# Reading a nanobody interface with HapK

Target, the REDY-like protein HapK from the Terrabacteria group: MPVVFFLNKLRDGVDPDAYEKWIREVDYPTARALPQIKSYVVAKIDGTLDGKPSPYPYIERVEITDLAEYQAALANGEGMEDFFNQWSSFVGESIAVHGEEIE

Starting nanobody: EVQLVESGGRLVRTGGSLRLSCAASGRDVFINSRGWFRQAPGKEREVVAAIILFFGYIWHADFVKGRFTISRDNAKNTVYLQMNSLKPEDTAVYYCAAGRFSIREEDYDYWGQGTQVTVSS

Predicted starting complex, target first:
Amino acid sequence: MPVVFFLNKLRDGVDPDAYEKWIREVDYPTARALPQIKSYVVAKIDGTLDGKPSPYPYIERVEITDLAEYQAALANGEGMEDFFNQWSSFVGESIAVHGEEIE
Amino acid sequence: EVQLVESGGRLVRTGGSLRLSCAASGRDVFINSRGWFRQAPGKEREVVAAIILFFGYIWHADFVKGRFTISRDNAKNTVYLQMNSLKPEDTAVYYCAAGRFSIREEDYDYWGQGTQVTVSS
């Protein structure tokens, strides 16, 4: 099952509550309207298991139909410029990886 | 650390075409965009085109839309700027840059040395 993960840090000075509100009100509806995205969740990370802050306070998991189809949907979709501008106003650093879930 | 090397800038006539190349070497896991910027004498540097690498999202400034096209070759770690229908107003030093998820200049951490493009009447 094809999957993409984003390991995210917010920009300095960004309010986490504002970002999480944006996720619920904009990010989730946008993602869930795309047929190329089968499932989309963002986890807020409370910390490492040894009790330290996570280097990535938010992790996105995107279950997709196909990497090329997913990339094309984001590259060419209506409103994607506004979406990327909004997302990048919250997320300052991101590592994006993709692969297959082991079943 | 990422190093960027531009090539391809030269003198061309109005209406001509030119292709710029930008080869990247080194690595930074936070680099998610590649962009072309330009600076004419006496003007501020401005973004011309950008690509968000993972998403495949491509952006072009309105003043070059339909004339310039950014593209990439992932195997060579190289981005290109195809410049068609060139005008004297396109005369500038062109810089490639690598940055975070953004088209904003302040989010670009790595810059090439620039390549001169001159468009004659």

The site combines a helical stretch of the target (Q71 to S88), strand residues including F6 and G92 to A96, and the loop residue R11. Binder CDR1 lies against the strand, CDR2 spans strands and helices, and CDR3 reaches target W87 and R11.

All structures and changes in binding here come from computation, not experiment. Numbering is sequential along each chain, and residues belong to the binder unless marked as the target's. Each mutant is built on the template, the best design so far.

## The hydrophobic patch and its borders

Problem: How does V29W/F55L/S102D, spanning all three CDRs, compare with the start?

Solution: It is expected to be a weaker binder. L55 keeps target L74 and F84 but loses target F6, perhaps because leucine lacks the ring's reach. W29 meets target I95 just as valine does, and D102 loses serine's faint contact with target R11.

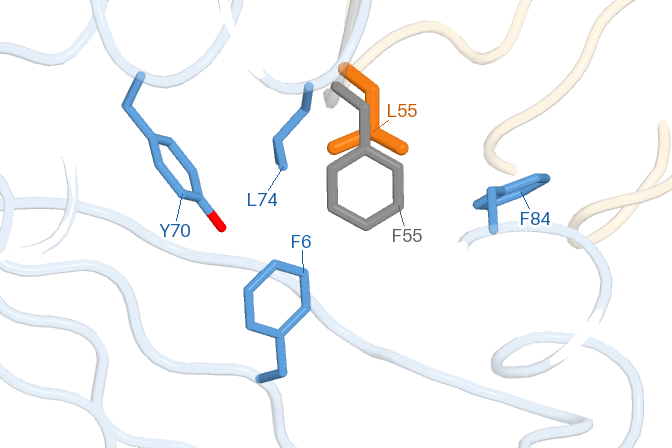
F55L beside target F6, Y70, L74 and F84, with the old side chain gray, the new one orange and the target blue. The close-ups each come from a single predicted structure, whose polar contacts are dashed; a bond that most other predictions lack is treated as absent in the text.

Problem: What does F54Y/F55Y/R104W do?

Solution: The modelled interaction gets far weaker, with no reliable placement of the nanobody. Both template phenylalanines sit against largely nonpolar surface, where added hydroxyls may be costly to bury. The arginine that hydrogen-bonds to the target S88 backbone also goes.

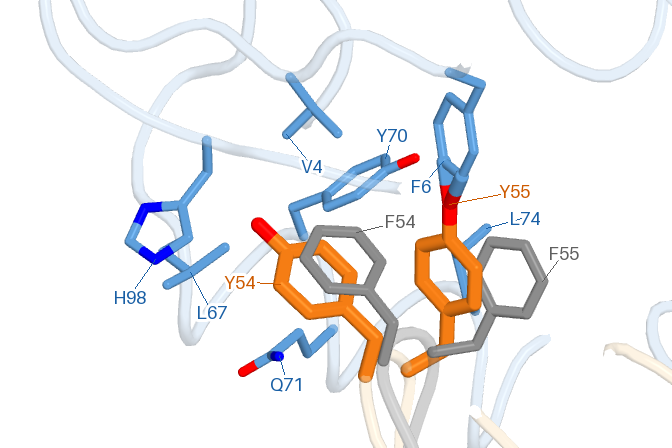
F54Y and F55Y near target V4, F6, Q71 and L74.

Problem: How does N32G/F55V/R104N fare?

Solution: It is predicted to impair binding severely, and its position on HapK is uncertain. It replaces both side chains that bond to the target backbone at S94 and S88, while valine is probably too short to fill the space of F55.

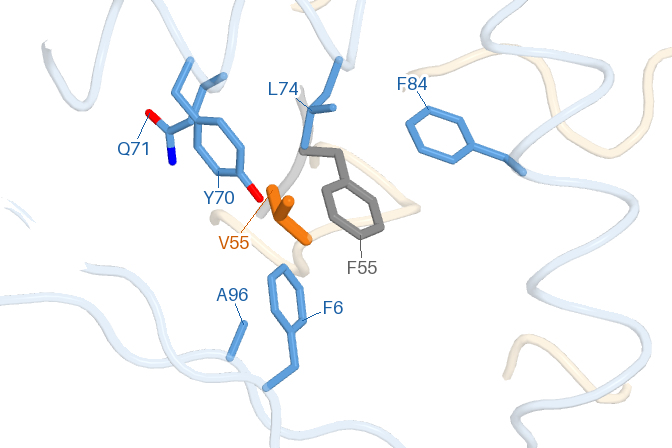
F55V near target F6, L74 and F84.

Problem: What follows from F30T/G56N, in CDR1 and CDR2?

Solution: The pair is predicted to improve binding and becomes the template. T30 keeps target E93 but gives up target I95, while N56 grazes target Q71 as well as A75. Small polar groups may suit these borders, though the contacts offer no clear explanation.

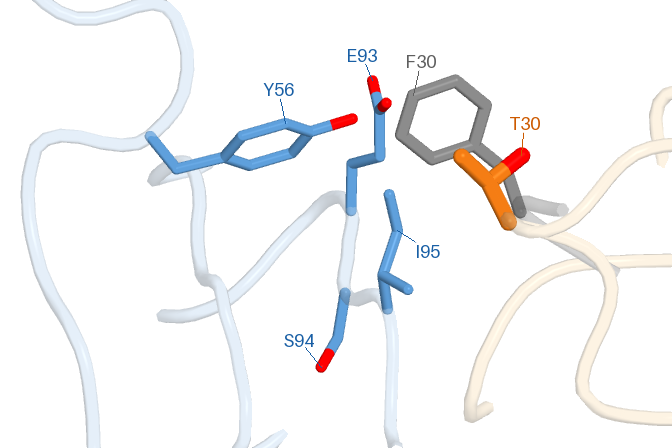
F30T beside target Y56, E93 and I95.

Problem: Does F55M/R100L help or hurt?

Solution: The modelled interaction gets weaker. Like leucine, M55 holds target L74 and F84 but misses F6. L100 eases the like-charge pairing with target R11, yet forfeits arginine's hydrogen bond to the target G92 backbone. Either loss could matter.

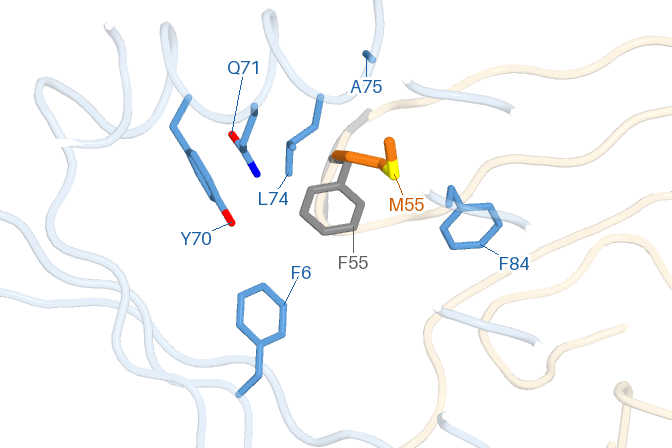
F55M among target F6, L74 and F84.

Problem: What is the effect of T30R/R100K/D107N?

Solution: A much weaker binder is expected, and no dependable arrangement emerges. Neutral N107 cannot reproduce the salt bridge from D107 to target R11, a plausible cost. The side chains facing target E93 and G92 change too, so the cause stays open.

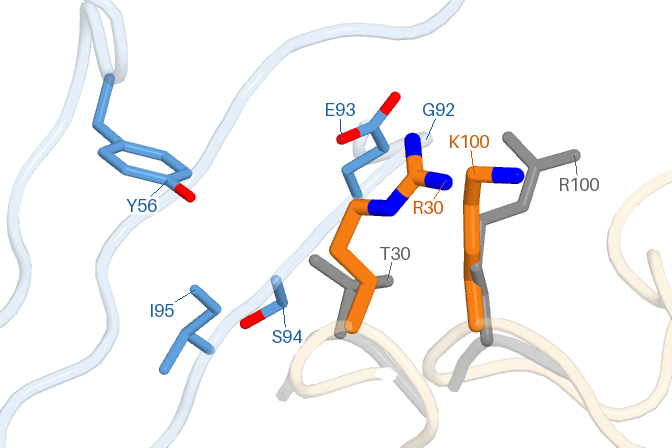
R100K and T30R near target G92, E93 and I95.

Problem: How does T30F/N56G/D109A compare with the template?

Solution: It is predicted to impair binding. F30 touches target Y56 and I95 in addition to E93, so broader contact need not mean a better design. G56 loses the light touch on target Q71, and position 109 has no lasting contact either way.

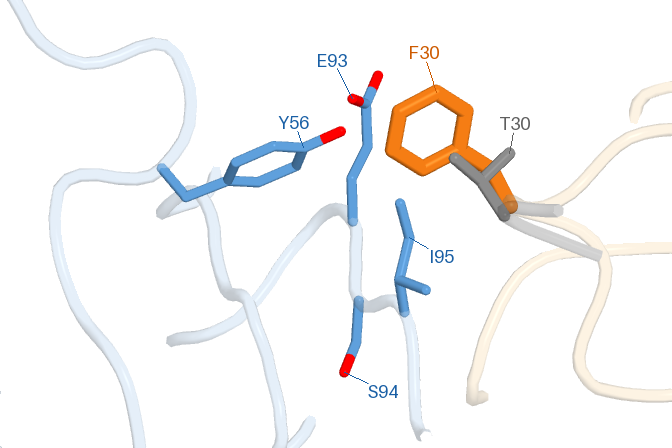
T30F beside target Y56, E93 and I95.

## The helical face around target E81 and W87

Problem: What happens with F54I/F101V/E106D?

Solution: The modelled interaction gets stronger, and all three substitutions carry forward. I54 keeps target F6 and A96 and gains W87, giving up target V4, L67, Y70 and a hydrogen bond to Q71. V101 stays on target W87 and S94 but trades F84 and A96 for G92 and E93. F55 now reaches target W87 too, suggesting that compact branched neighbours let the loops settle around that ring. D106 makes no steady contact.

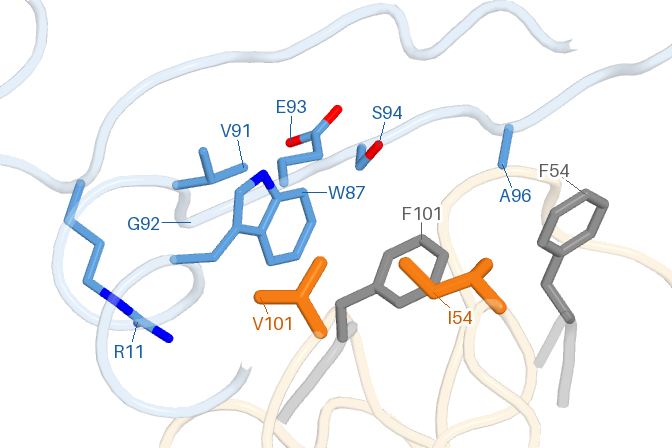
F101V and F54I near target W87, G92, E93, S94 and A96.

Problem: How does T30Y/Y57R/R100S fare?

Solution: This mutant is expected to be a far weaker binder. Y30 loses target E93, and R57 gains target F84 but lacks tyrosine's hydrogen bond to target E81. New bonds from S100 to the target backbone at G92 and S94 apparently do not compensate.

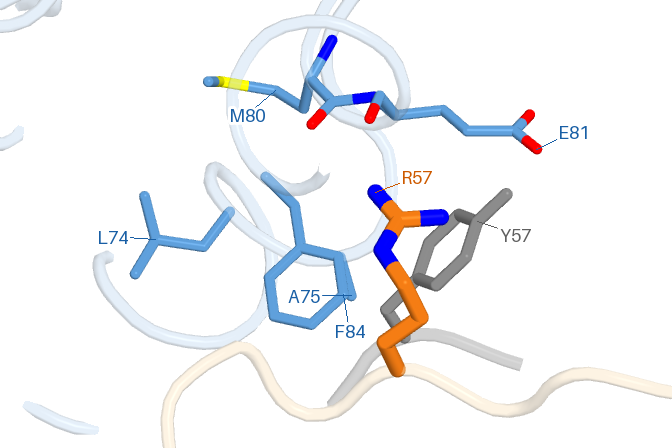
Y57R beside target M80, E81 and F84.

Problem: What about V29P/L53S/Y57R?

Solution: It is expected to be a stronger binder and becomes the template. Here R57 lies against target F84 and forms a salt bridge with target E81, a plausible source of the gain. P29 retains target I95, while position 53 stays off the target. The same arginine can therefore engage differently depending on its companions.

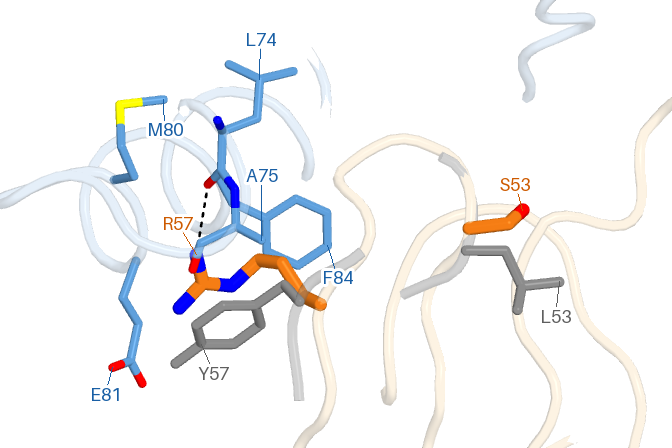
Y57R and L53S with target A75, E81 and F84.

Problem: What does I58T/R100L/I103V do?

Solution: It is predicted to impair binding. L100 rests more fully on target G92 and E93, but CDR2 contacts shift: despite some gains, I52 loses target F84 and I54 loses target F6. Positions 58 and 103 have no stable target partner, so any effect from them is probably indirect.

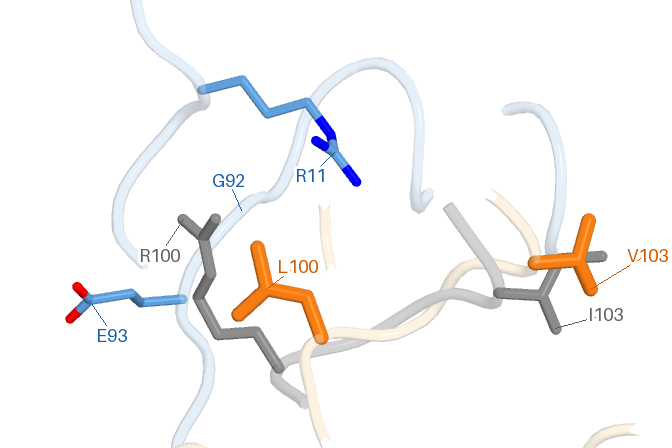
R100L and I103V with target R11, G92 and E93.

Problem: How does I54F/R57Y/V101F, restoring three starting aromatics, compare?

Solution: The modelled interaction gets much weaker. Y57 exchanges the salt bridge with target E81 for a hydrogen bond. F54 and F101 regain hydrophobic partners, but F55 loses target F83 and W87, consistent with bulky neighbours keeping it from the helix.

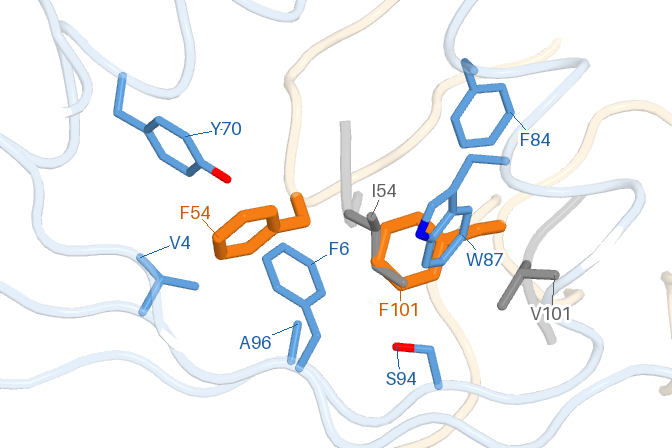
V101F and I54F among target F6, F84, W87 and A96.

## The strand edge and the loops around it

Problem: What is the effect of T30F/R100S/S102G?

Solution: It is predicted to impair binding greatly. F30 swaps target E93 for Y56, S100 bonds to the target S94 backbone, and G102 loses light contacts with target F84 and S88. The R57 salt bridge also disappears, as does the contact between I54 and target W87, suggesting a disturbance that spreads into CDR2.

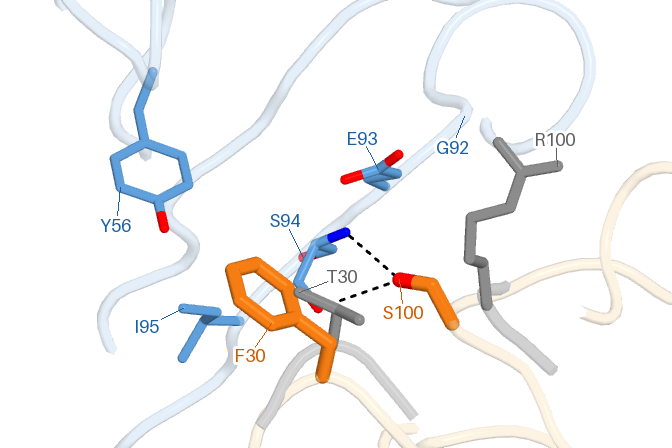
T30F and R100S near target Y56, E93, S94 and I95.

Problem: Does F55V/N56D/V101N help or hurt?

Solution: A weaker binder is expected. N101 adds hydrogen bonds with target S88 and V91, but V55 loses target F83 and W87, D56 loosens from target Q71, and the R57 salt bridge breaks. The new polar bonds seem unable to repay those losses.

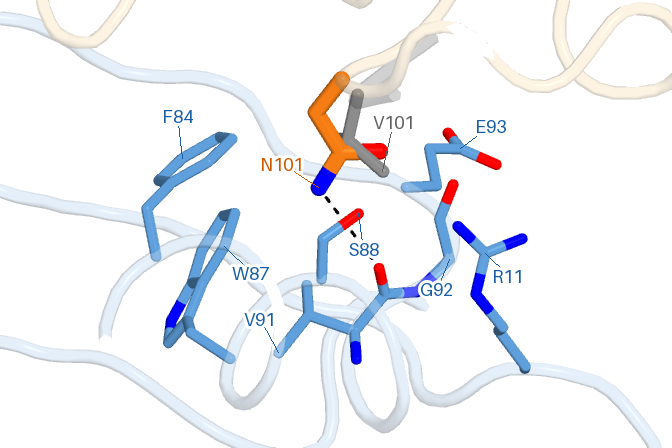
V101N beside target W87, S88 and V91.

Problem: What follows from N32T/R57W/V101M?

Solution: The modelled interaction gets far weaker, leaving no trustworthy structure of the complex. T32 may be too short to bond to the target S94 backbone, W57 has no charge to offer target E81, and M101 may crowd target W87.

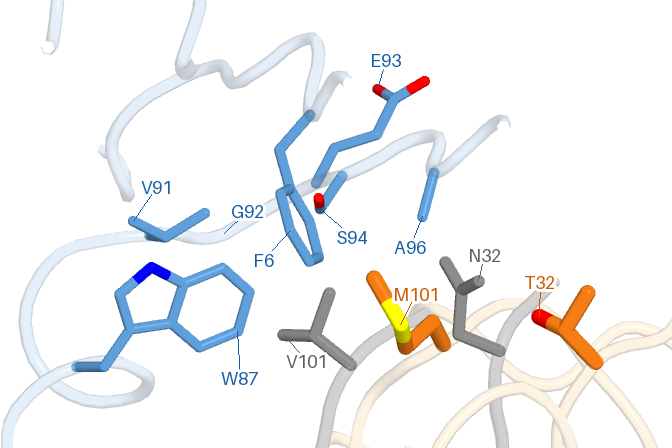
V101M and N32T near target W87, E93 and S94.

Problem: How does S33V/I58T/D109K fare?

Solution: It is predicted to improve binding and becomes the template. None of these positions steadily contacts the target, before or after. Elsewhere, N56 gains a hydrogen bond to the target Q71 backbone, R57 trades target F84 for A75, and I54 loses target A96. A change in loop shape is possible, but the contacts do not establish the cause.

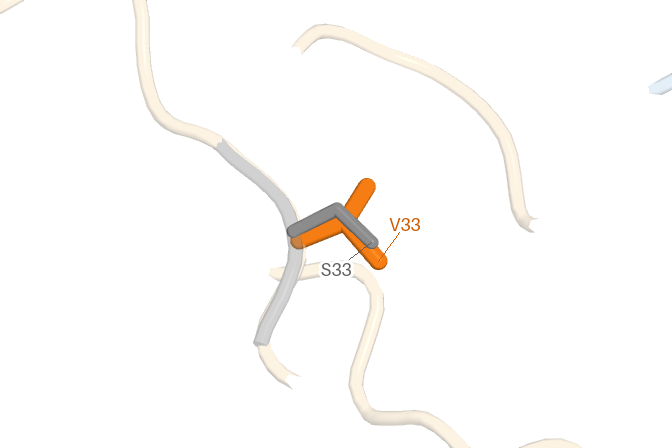
S33V, with no target residue near enough to be drawn.

Problem: What happens with N32S/I54T/S102G?

Solution: This mutant is expected to be a much weaker binder. The shorter S32 loses the hydrogen bond to the target S94 backbone, and G102 loses serine's bond to target R11. N56 and R100 lose their bonds to the target backbone as well. T54 still meets target F6 and W87, though its hydroxyl may suit those rings poorly.

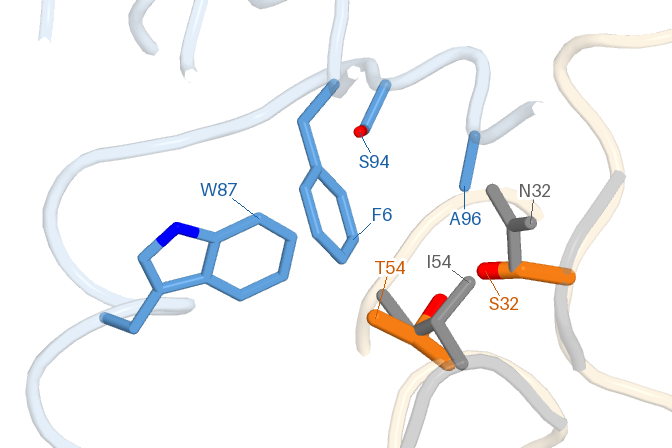
I54T and N32S near target F6, W87 and S94.

## The whole interface

The best design carries V29P/F30T/S33V/L53S/F54I/G56N/Y57R/I58T/F101V/E106D/D109K. Its interface is modelled with confidence, and it is expected to be a far stronger binder than the start.

Final nanobody: EVQLVESGGRLVRTGGSLRLSCAASGRDPTINVRGWFRQAPGKEREVVAAIISIFNRTWHADFVKGRFTISRDNAKNTVYLQMNSLKPEDTAVYYCAAGRVSIREDDYKYWGQGTQVTVSS

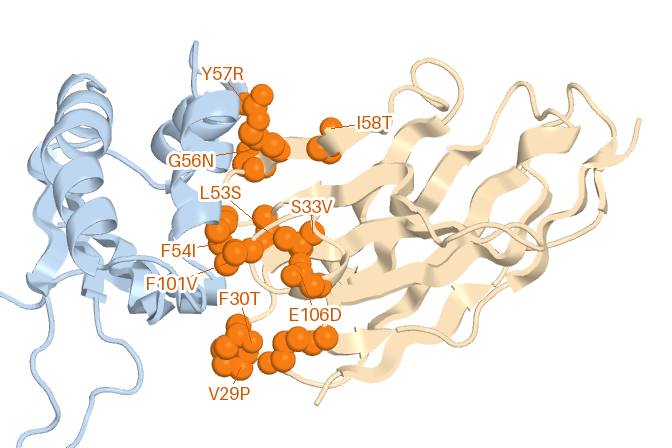
The final complex, with the target pale blue, the binder pale orange and side chains that differ from the start as orange spheres.

Because every mutant combines substitutions, preferences at single positions remain inferences. The predictions favor a hydrophobic centre, with F55 against target M80, F83, F84 and W87, I52 on target F84, and compact I54 and V101 around target W87.

Around that centre, they favor well-placed polar side chains: T30 beside target E93, and N32, N56 and R100 bonding to the target backbone at S94, Q71 and G92, respectively. R57 lies against target E81, although its final hydrogen bonds go to the target backbone at L74 and A75. S102 and D107 supply a hydroxyl and a negative charge for target R11.

The same predictions argue against bulky residues at 30, rings at both 54 and 101, and replacing N32, F55 or S102. R100 also appears worth keeping, despite the nearby positive charge of target R11.